Researcher: The site on this YbjN domain-containing protein is largely helical, with hydrophobic side chains lying among polar and charged ones. How can a minibinder cover such a surface and make up for the water it displaces?

The target sequence is: MKSLRLLSTLIAVVLGISSYDANAQNWSESRLQEMYLGYLEDQGIEGWIDSDGDVQFTYNDRNYFVEVNEDDNEFFRVVLFNIWPIESQSEAVQVAFAVDEVNRQAKVAKAYTQNDNVWIACELFVGHPEDFKPVFDRCLTAIDAAIDTFVAEM

The starting binder is: MTAAELIMALLNGYDDKKEFVEDAIEFFDENGIESGISDKMTDEELRKRLKALFILYAERQEQ

Backbone model:
Amino acid sequence: MKSLRLLSTLIAVVLGISSYDANAQNWSESRLQEMYLGYLEDQGIEGWIDSDGDVQFTYNDRNYFVEVNEDDNEFFRVVLFNIWPIESQSEAVQVAFAVDEVNRQAKVAKAYTQNDNVWIACELFVGHPEDFKPVFDRCLTAIDAAIDTFVAEM
Amino acid sequence: MTAAELIMALLNGYDDKKEFVEDAIEFFDENGIESGISDKMTDEELRKRLKALFILYAERQEQ
């Protein structure tokens, strides 16, 4: 009869340890979403969850998303998307040259084409999911500089 | 060579500048465009000139 009490005590300890480790190193999609939304709110920026599960926001009349990577908590990506619709072959040539010039000059931001449009991303490896916070403003600044380079090359 | 092949060679860097310029001259000549390029131009001059020429070519293809 006393063995059941001992077993219950061991189970409580194991569950406590497992919960601590899982929460510290494996953030769920919802936890990441809540953290990104909370951070944006702290910065005075209204964010929302899009149909892909990413956190979108508008800043300085531009549309961004923070990618939610449940499968890789050590990756941070903020994207300025759909900045230049590509509507012709000649425009695709202009974009190819402009994107190449951005990527030659930029240290952290990269420009690329997706869905017949131009996107600019800032991508970082982080040690913990919240470690982007000290450099978030620099990511947005890098994207702004990349926009300026892109537009100047068009 | 195709326009796409020449653009990719320009953007990725050519191994042989003289050969690249000869291929580009031939491409534009075949398309009725006087390129005005030579292997004596700097890489920066070539990139700027060829950007304008490929945009012109693409515009003509759209008509």
């Amino acid at each position: 009869m006393k063995s059941l009490r001992l077993l219950s005590t061991l189970i409580a300890v194991v569950l406590g340890i497992s919960s601590y480790d899982a929460n510290a190193q494996n953030w769920s999609e919802s936890r990441l979403q809540e953290m990104y939304l909370g951070y944006l709110e702290d910065q005075g920026i209204e964010g929302w969850i899009d149909s892909d599960g990413d956190v979108q926001f508008t800043y300085n009349d531009r549309n961004y998303f923070v990618e939610v990577n449940e499968d890789d908590n050590e990756f941070f990506r903020v994207v300025l998307f759909n900045i230049w619709p590509i509507e012709s072959q000649s425009e695709a040539v202009q974009v190819a040259f402009a994107v190449d010039e951005v990527n030659r000059q930029a240290k952290v931001a990269k420009a690329y084409t997706q869905n017949d449009n131009v996107w600019i991303a800032c991508e970082l490896f982080v040690g913990h999911p919240e470690d982007f916070k000290p450099v978030f403003d620099r990511c947005l600044t890098a994207i702004d500089a990349a926009i300026d380079t892109f537009v100047a090359e068009m | 060579m195709t326009a796409a092949e020449l653009i990719m060679a320009l953007l990725n860097g050519y191994d042989d500048k003289k050969e690249f310029v000869e291929d580009a001259i031939e491409f534009f000549d075949e398309n009725g465009i006087e390129s005005g390029i030579s292997d004596k131009m700097t890489d920066e001059e070539l990139r700027k000139r060829l950007k304008a020429l490929f945009i012109l070519y693409a515009e003509r293809q759209e008509q």

Modeller: The structures and outcomes here are computed predictions, not measurements, and real binding may differ. The starting binder has no reliable placement on the target. Each round compares an edit with the baseline, the best design so far.

Researcher: Does binding go down after E62W?

Modeller: No, predicted binding stays about level. With either glutamate or tryptophan at position 62, in its third helix, the binder finds no clear placement, so there are no contacts to compare. The baseline is unchanged.

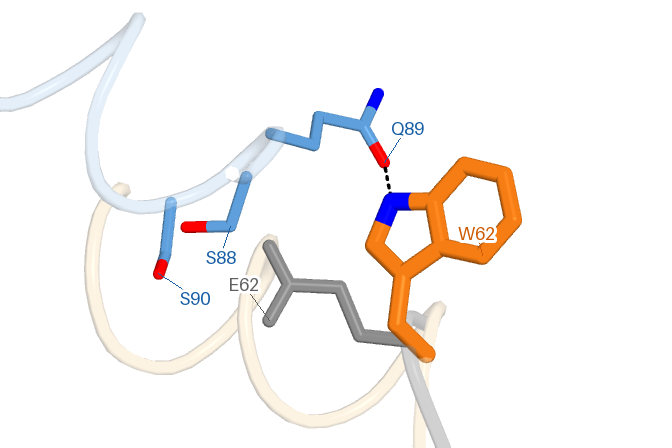
E62W beside target Ser88, Gln89 and Ser90, with the old side chain gray, the new one orange and target residues blue. Only one of the repeated predictions is pictured each time, with dashes for its possible hydrogen bonds; the text counts only contacts that most of the models share.

Researcher: Would L11F compromise the binder's hold?

Modeller: Unlikely; the hold is predicted to tighten. The binder now takes a defined position, with Phe11 in its first helix resting against target Ala96, Phe97 and Asp100. An aromatic ring plausibly covers this patch better than leucine does. L11F joins the baseline.

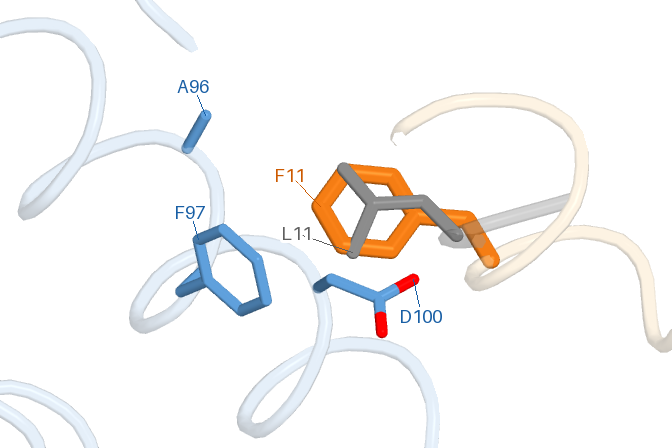
L11F with target Ala96, Phe97 and Asp100.

Researcher: Does the L10M variant hold on more tightly?

Modeller: Seemingly not; its modelled grip loosens. Binder Leu10 lies against target Phe97, and with methionine the placement becomes uncertain. Branched leucine may fit the ring better than a more flexible chain. Leu10 stays.

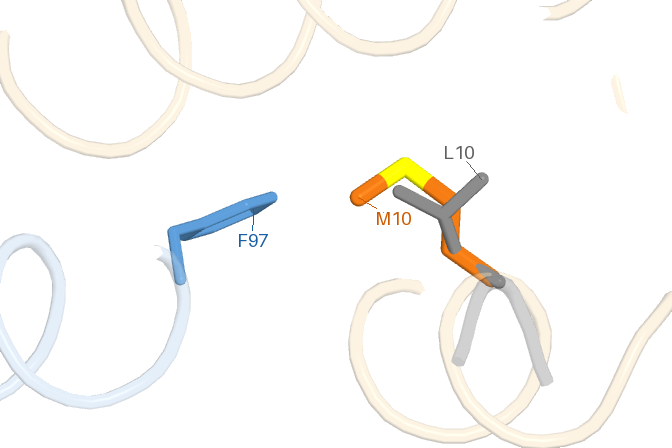
L10M with target Phe97.

Researcher: Is F28L expected to keep, gain or lose binding?

Modeller: It is expected to gain a great deal. Neither residue at this position in the binder's second helix touches the target consistently, and binder Phe54 loses its contact with target Phe97. The contacts don't explain the gain, though leucine might help the binder's helices settle together. The baseline becomes L11F/F28L.

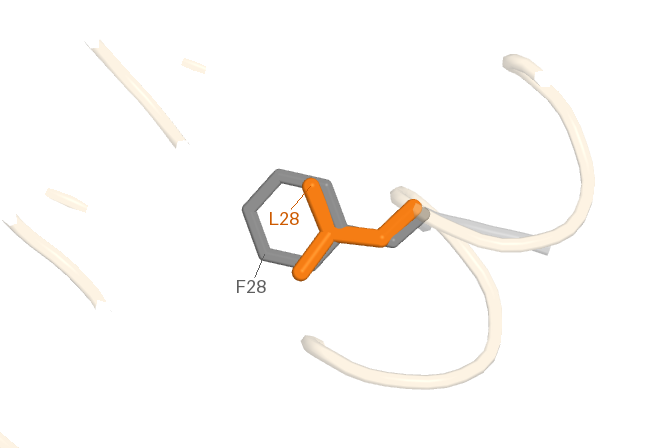
F28L, with no target residue near enough to draw.

Researcher: After I55R, does binding go down?

Modeller: Yes, predicted binding falls sharply. Ile55, in the binder's third helix, nestles against target Val93 and Gln94, whereas the arginine variant has no dependable placement. A long, charged side chain probably suits the valine's nonpolar surface poorly. The edit is dropped.

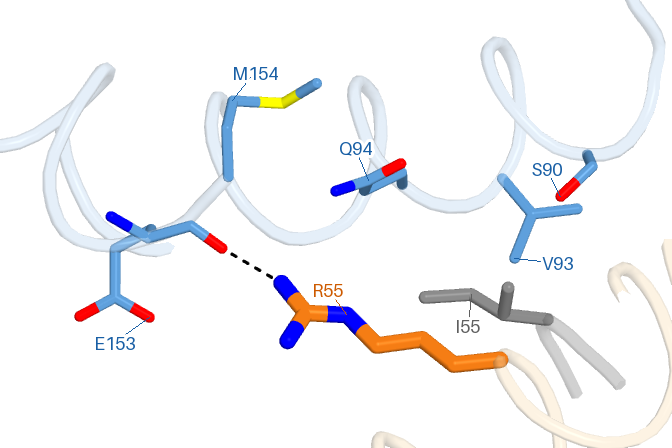
I55R with target Ser90, Val93, Gln94, Glu153 and Met154.

Researcher: Would I55A compromise the hold?

Modeller: Yes, severely, according to the prediction. Alanine removes most of the side chain that meets target Val93 and Gln94, and the placement is again uncertain. This suggests that the position needs bulk as well as nonpolar character. Ile55 stays.

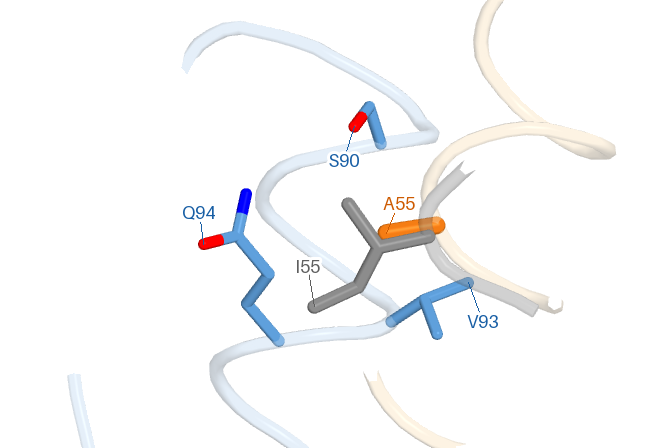
I55A with target Ser90, Val93 and Gln94.

Researcher: Does A58V give a tighter grip?

Modeller: Seemingly not; the predicted grip is far looser. Ala58, in the binder's third helix, sits against target Gln89 and Ser90, and with valine no clear binding arrangement emerges. Valine's branches may crowd this close approach, and it also favors helices less. Ala58 stays.

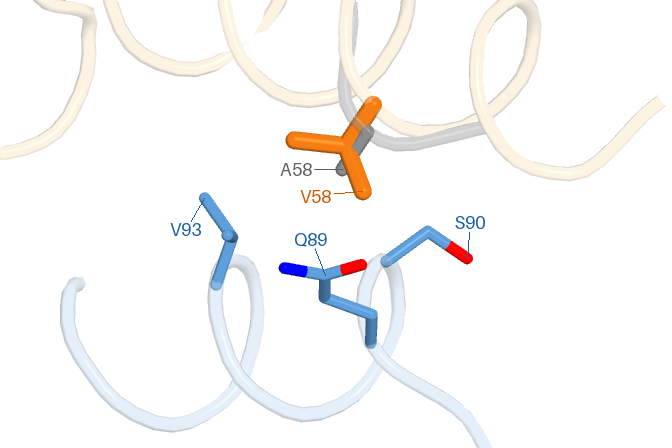
A58V with target Gln89, Ser90 and Val93.

Researcher: Should L50M keep, gain or lose binding?

Modeller: It is predicted to lose heavily. Leu50, in the binder's third helix, only grazes target Phe97, yet methionine leaves the placement unresolved. So light a contact hardly explains the loss; leucine may instead support the binder's own fold. The baseline stands.

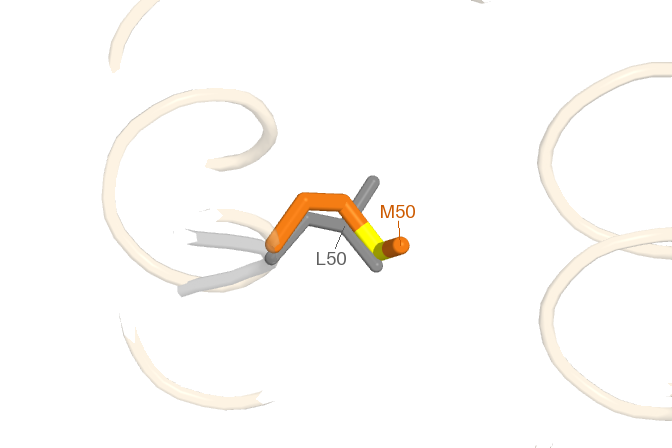
L50M laid onto the earlier design's pose, with no target residue near enough to draw.

Researcher: Does binding drop with A58L?

Modeller: Yes, computed binding drops steeply. Alanine's fit against target Gln89 and Ser90 gives way to an uncertain placement. Leucine is comfortable in helices, so crowding is the likelier explanation for both this result and valine's. The edit is discarded.

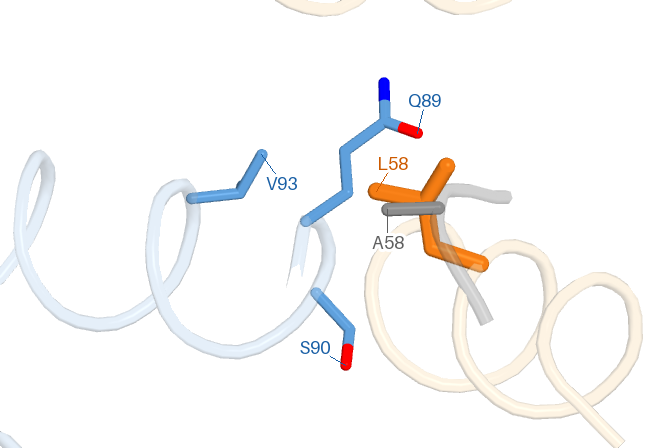
A58L with target Gln89, Ser90 and Val93.

Researcher: Is F11Y likely to compromise the hold?

Modeller: Yes, the modelled hold is much weaker. Binder Phe11 meets target Ala96, Phe97 and Asp100, but the tyrosine variant cannot be placed reliably. Its added hydroxyl may lack room, or be buried without a good hydrogen bond. Phe11 stays.

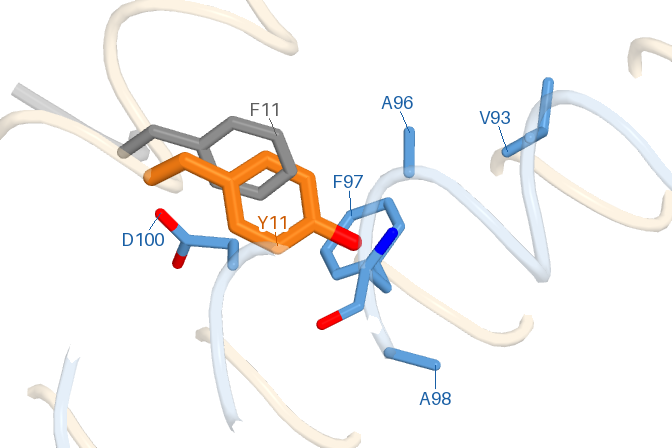
F11Y laid onto the earlier design's pose, with target Val93, Ala96, Phe97, Ala98 and Asp100.

Researcher: Does the I55V variant hold on more tightly?

Modeller: Seemingly not; its predicted grip loosens, though less than with alanine or arginine. Valine still reaches target Val93 and Gln94, as isoleucine does, but with one carbon fewer it probably fills the space less well. The baseline keeps Ile55.

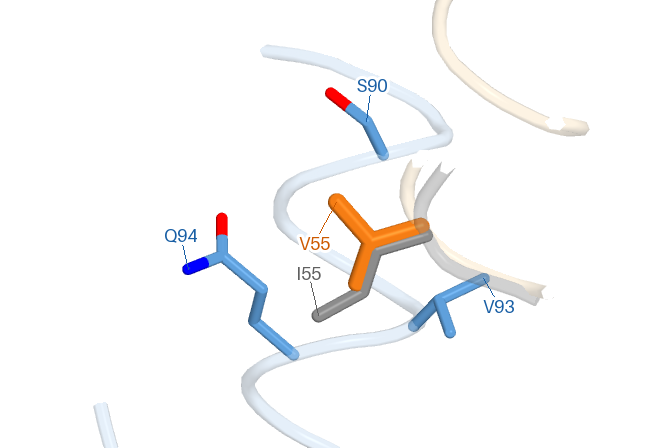
I55V with target Ser90, Val93 and Gln94.

Researcher: Would you expect A58N to keep, gain or lose binding?

Modeller: A large loss is expected. Where alanine lies against target Gln89 and Ser90, asparagine yields no settled arrangement, despite those polar neighbours. Valine, leucine and asparagine are all larger than alanine, which points to size as the limit. Ala58 remains.

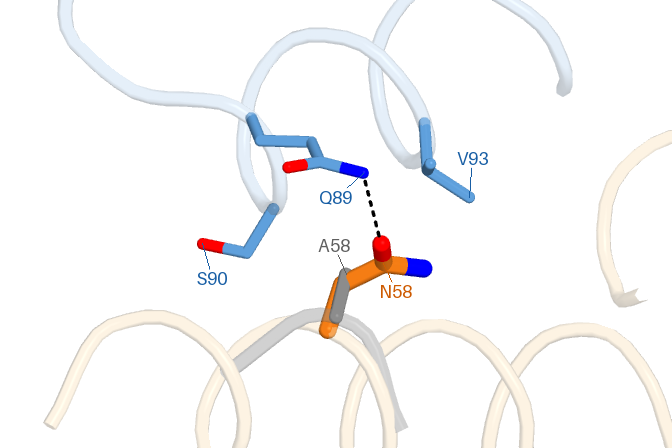
A58N with target Gln89, Ser90 and Val93.

Researcher: After L50P, does binding go down?

Modeller: Yes, predicted binding is far lower. Binder Leu50 brushes target Phe97, while the proline variant has no trustworthy placement. Proline lacks a backbone amide hydrogen and may distort the helix, but methionine's result suggests that leucine's shape matters too. Leu50 stays.

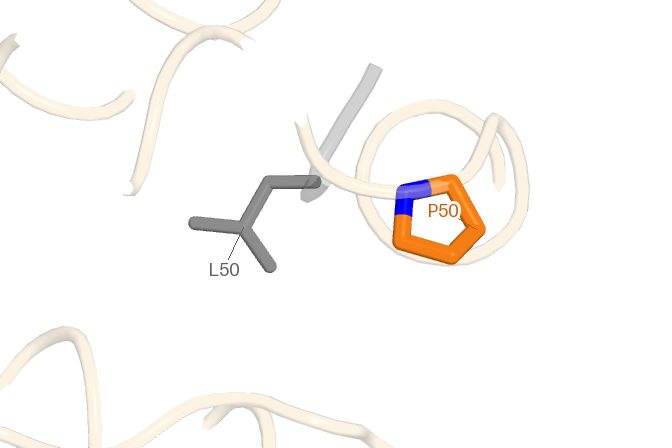
L50P laid onto the earlier design's pose, with no target residue near enough to draw.

Researcher: Would R47Y compromise the hold?

Modeller: Yes, it is predicted to weaken it greatly. Arg47, in the binder's third helix, forms salt bridges with target Asp100 and Glu101, and lies against target Arg104 despite their like charges. With tyrosine the placement is uncertain, probably because a neutral ring cannot replace those bridges. Arg47 stays.

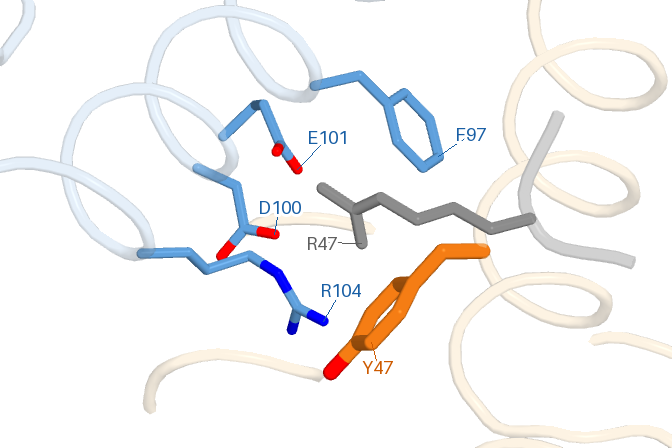
R47Y with target Phe97, Asp100, Glu101 and Arg104.

Researcher: Does A3L make the binder hold on more tightly?

Modeller: Seemingly yes; predicted binding improves. Ala3, in the binder's first helix, has no lasting target contact, whereas leucine just reaches target Val93. Binder Phe54 also regains its contact with target Phe97. Either change could help by covering more hydrophobic surface. A3L joins the baseline.

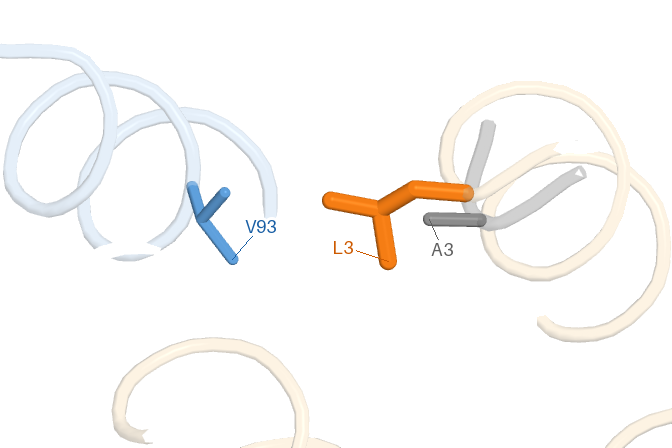
A3L with target Val93.

Researcher: Is D23N expected to keep, gain or lose binding?

Modeller: It is expected to lose binding. Neither aspartate nor asparagine at this position in the binder's second helix engages the target consistently, so the contacts leave this round unexplained. Asp23 stays.

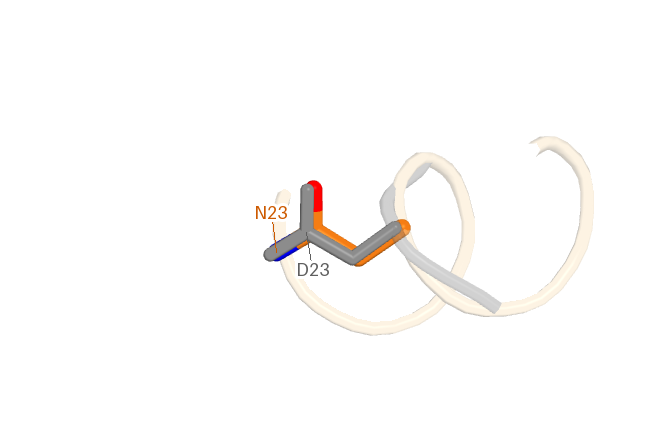
D23N, with no target residue near enough to draw.

Researcher: Which design comes out best overall?

Modeller: A3L/L11F/F28L, which has a confidently modelled interface and far better predicted binding than the start.

Its sequence is: MTLAELIMALFNGYDDKKEFVEDAIEFLDENGIESGISDKMTDEELRKRLKALFILYAERQEQ

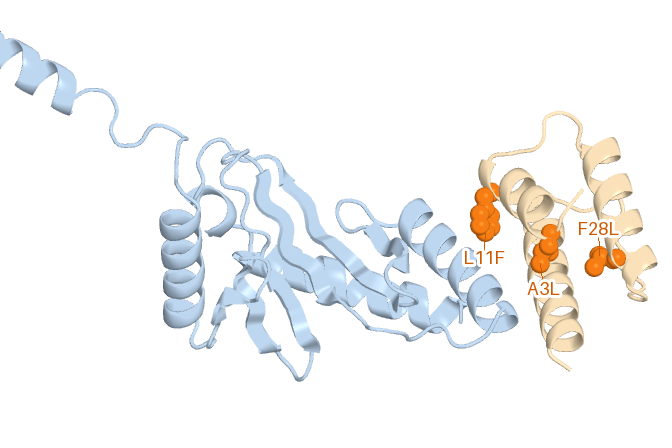
The whole final complex, with the target pale blue, the binder pale orange and side chains that differ from the start as orange spheres.

Researcher: What does this target want from a binder?

Modeller: The predictions favor hydrophobic cover over target Val93 and Phe97, supplied by the binder's first and third helices. Binder Ile7 meets both, and binder Leu10, Phe11 and Phe54 gather around the target's ring. Among the residues tried, the binder does best with leucine at 10, phenylalanine at 11, isoleucine at 55 against target Val93 and Gln94, and a small alanine at 58 against target Gln89 and Ser90.

Complementary polar groups border that patch in the model. Binder Arg47 pairs with target Asp100 and Glu101, binder Glu44 with target Arg104, and binder Lys51 with target Glu153, though only Arg47's role is probed by an edit. Binder Glu59 touches target Ser90, and binder Glu62 hydrogen-bonds to target Gln89 and Ser90.

The predictions also favor binder Leu3, Leu28, Leu50 and Asp23, despite little or no direct contact. They argue against added bulk at 58, a smaller or positively charged side chain at 55, a ring hydroxyl at 11, tyrosine in place of the charge at 47, methionine at 10 or 50, and proline at 50.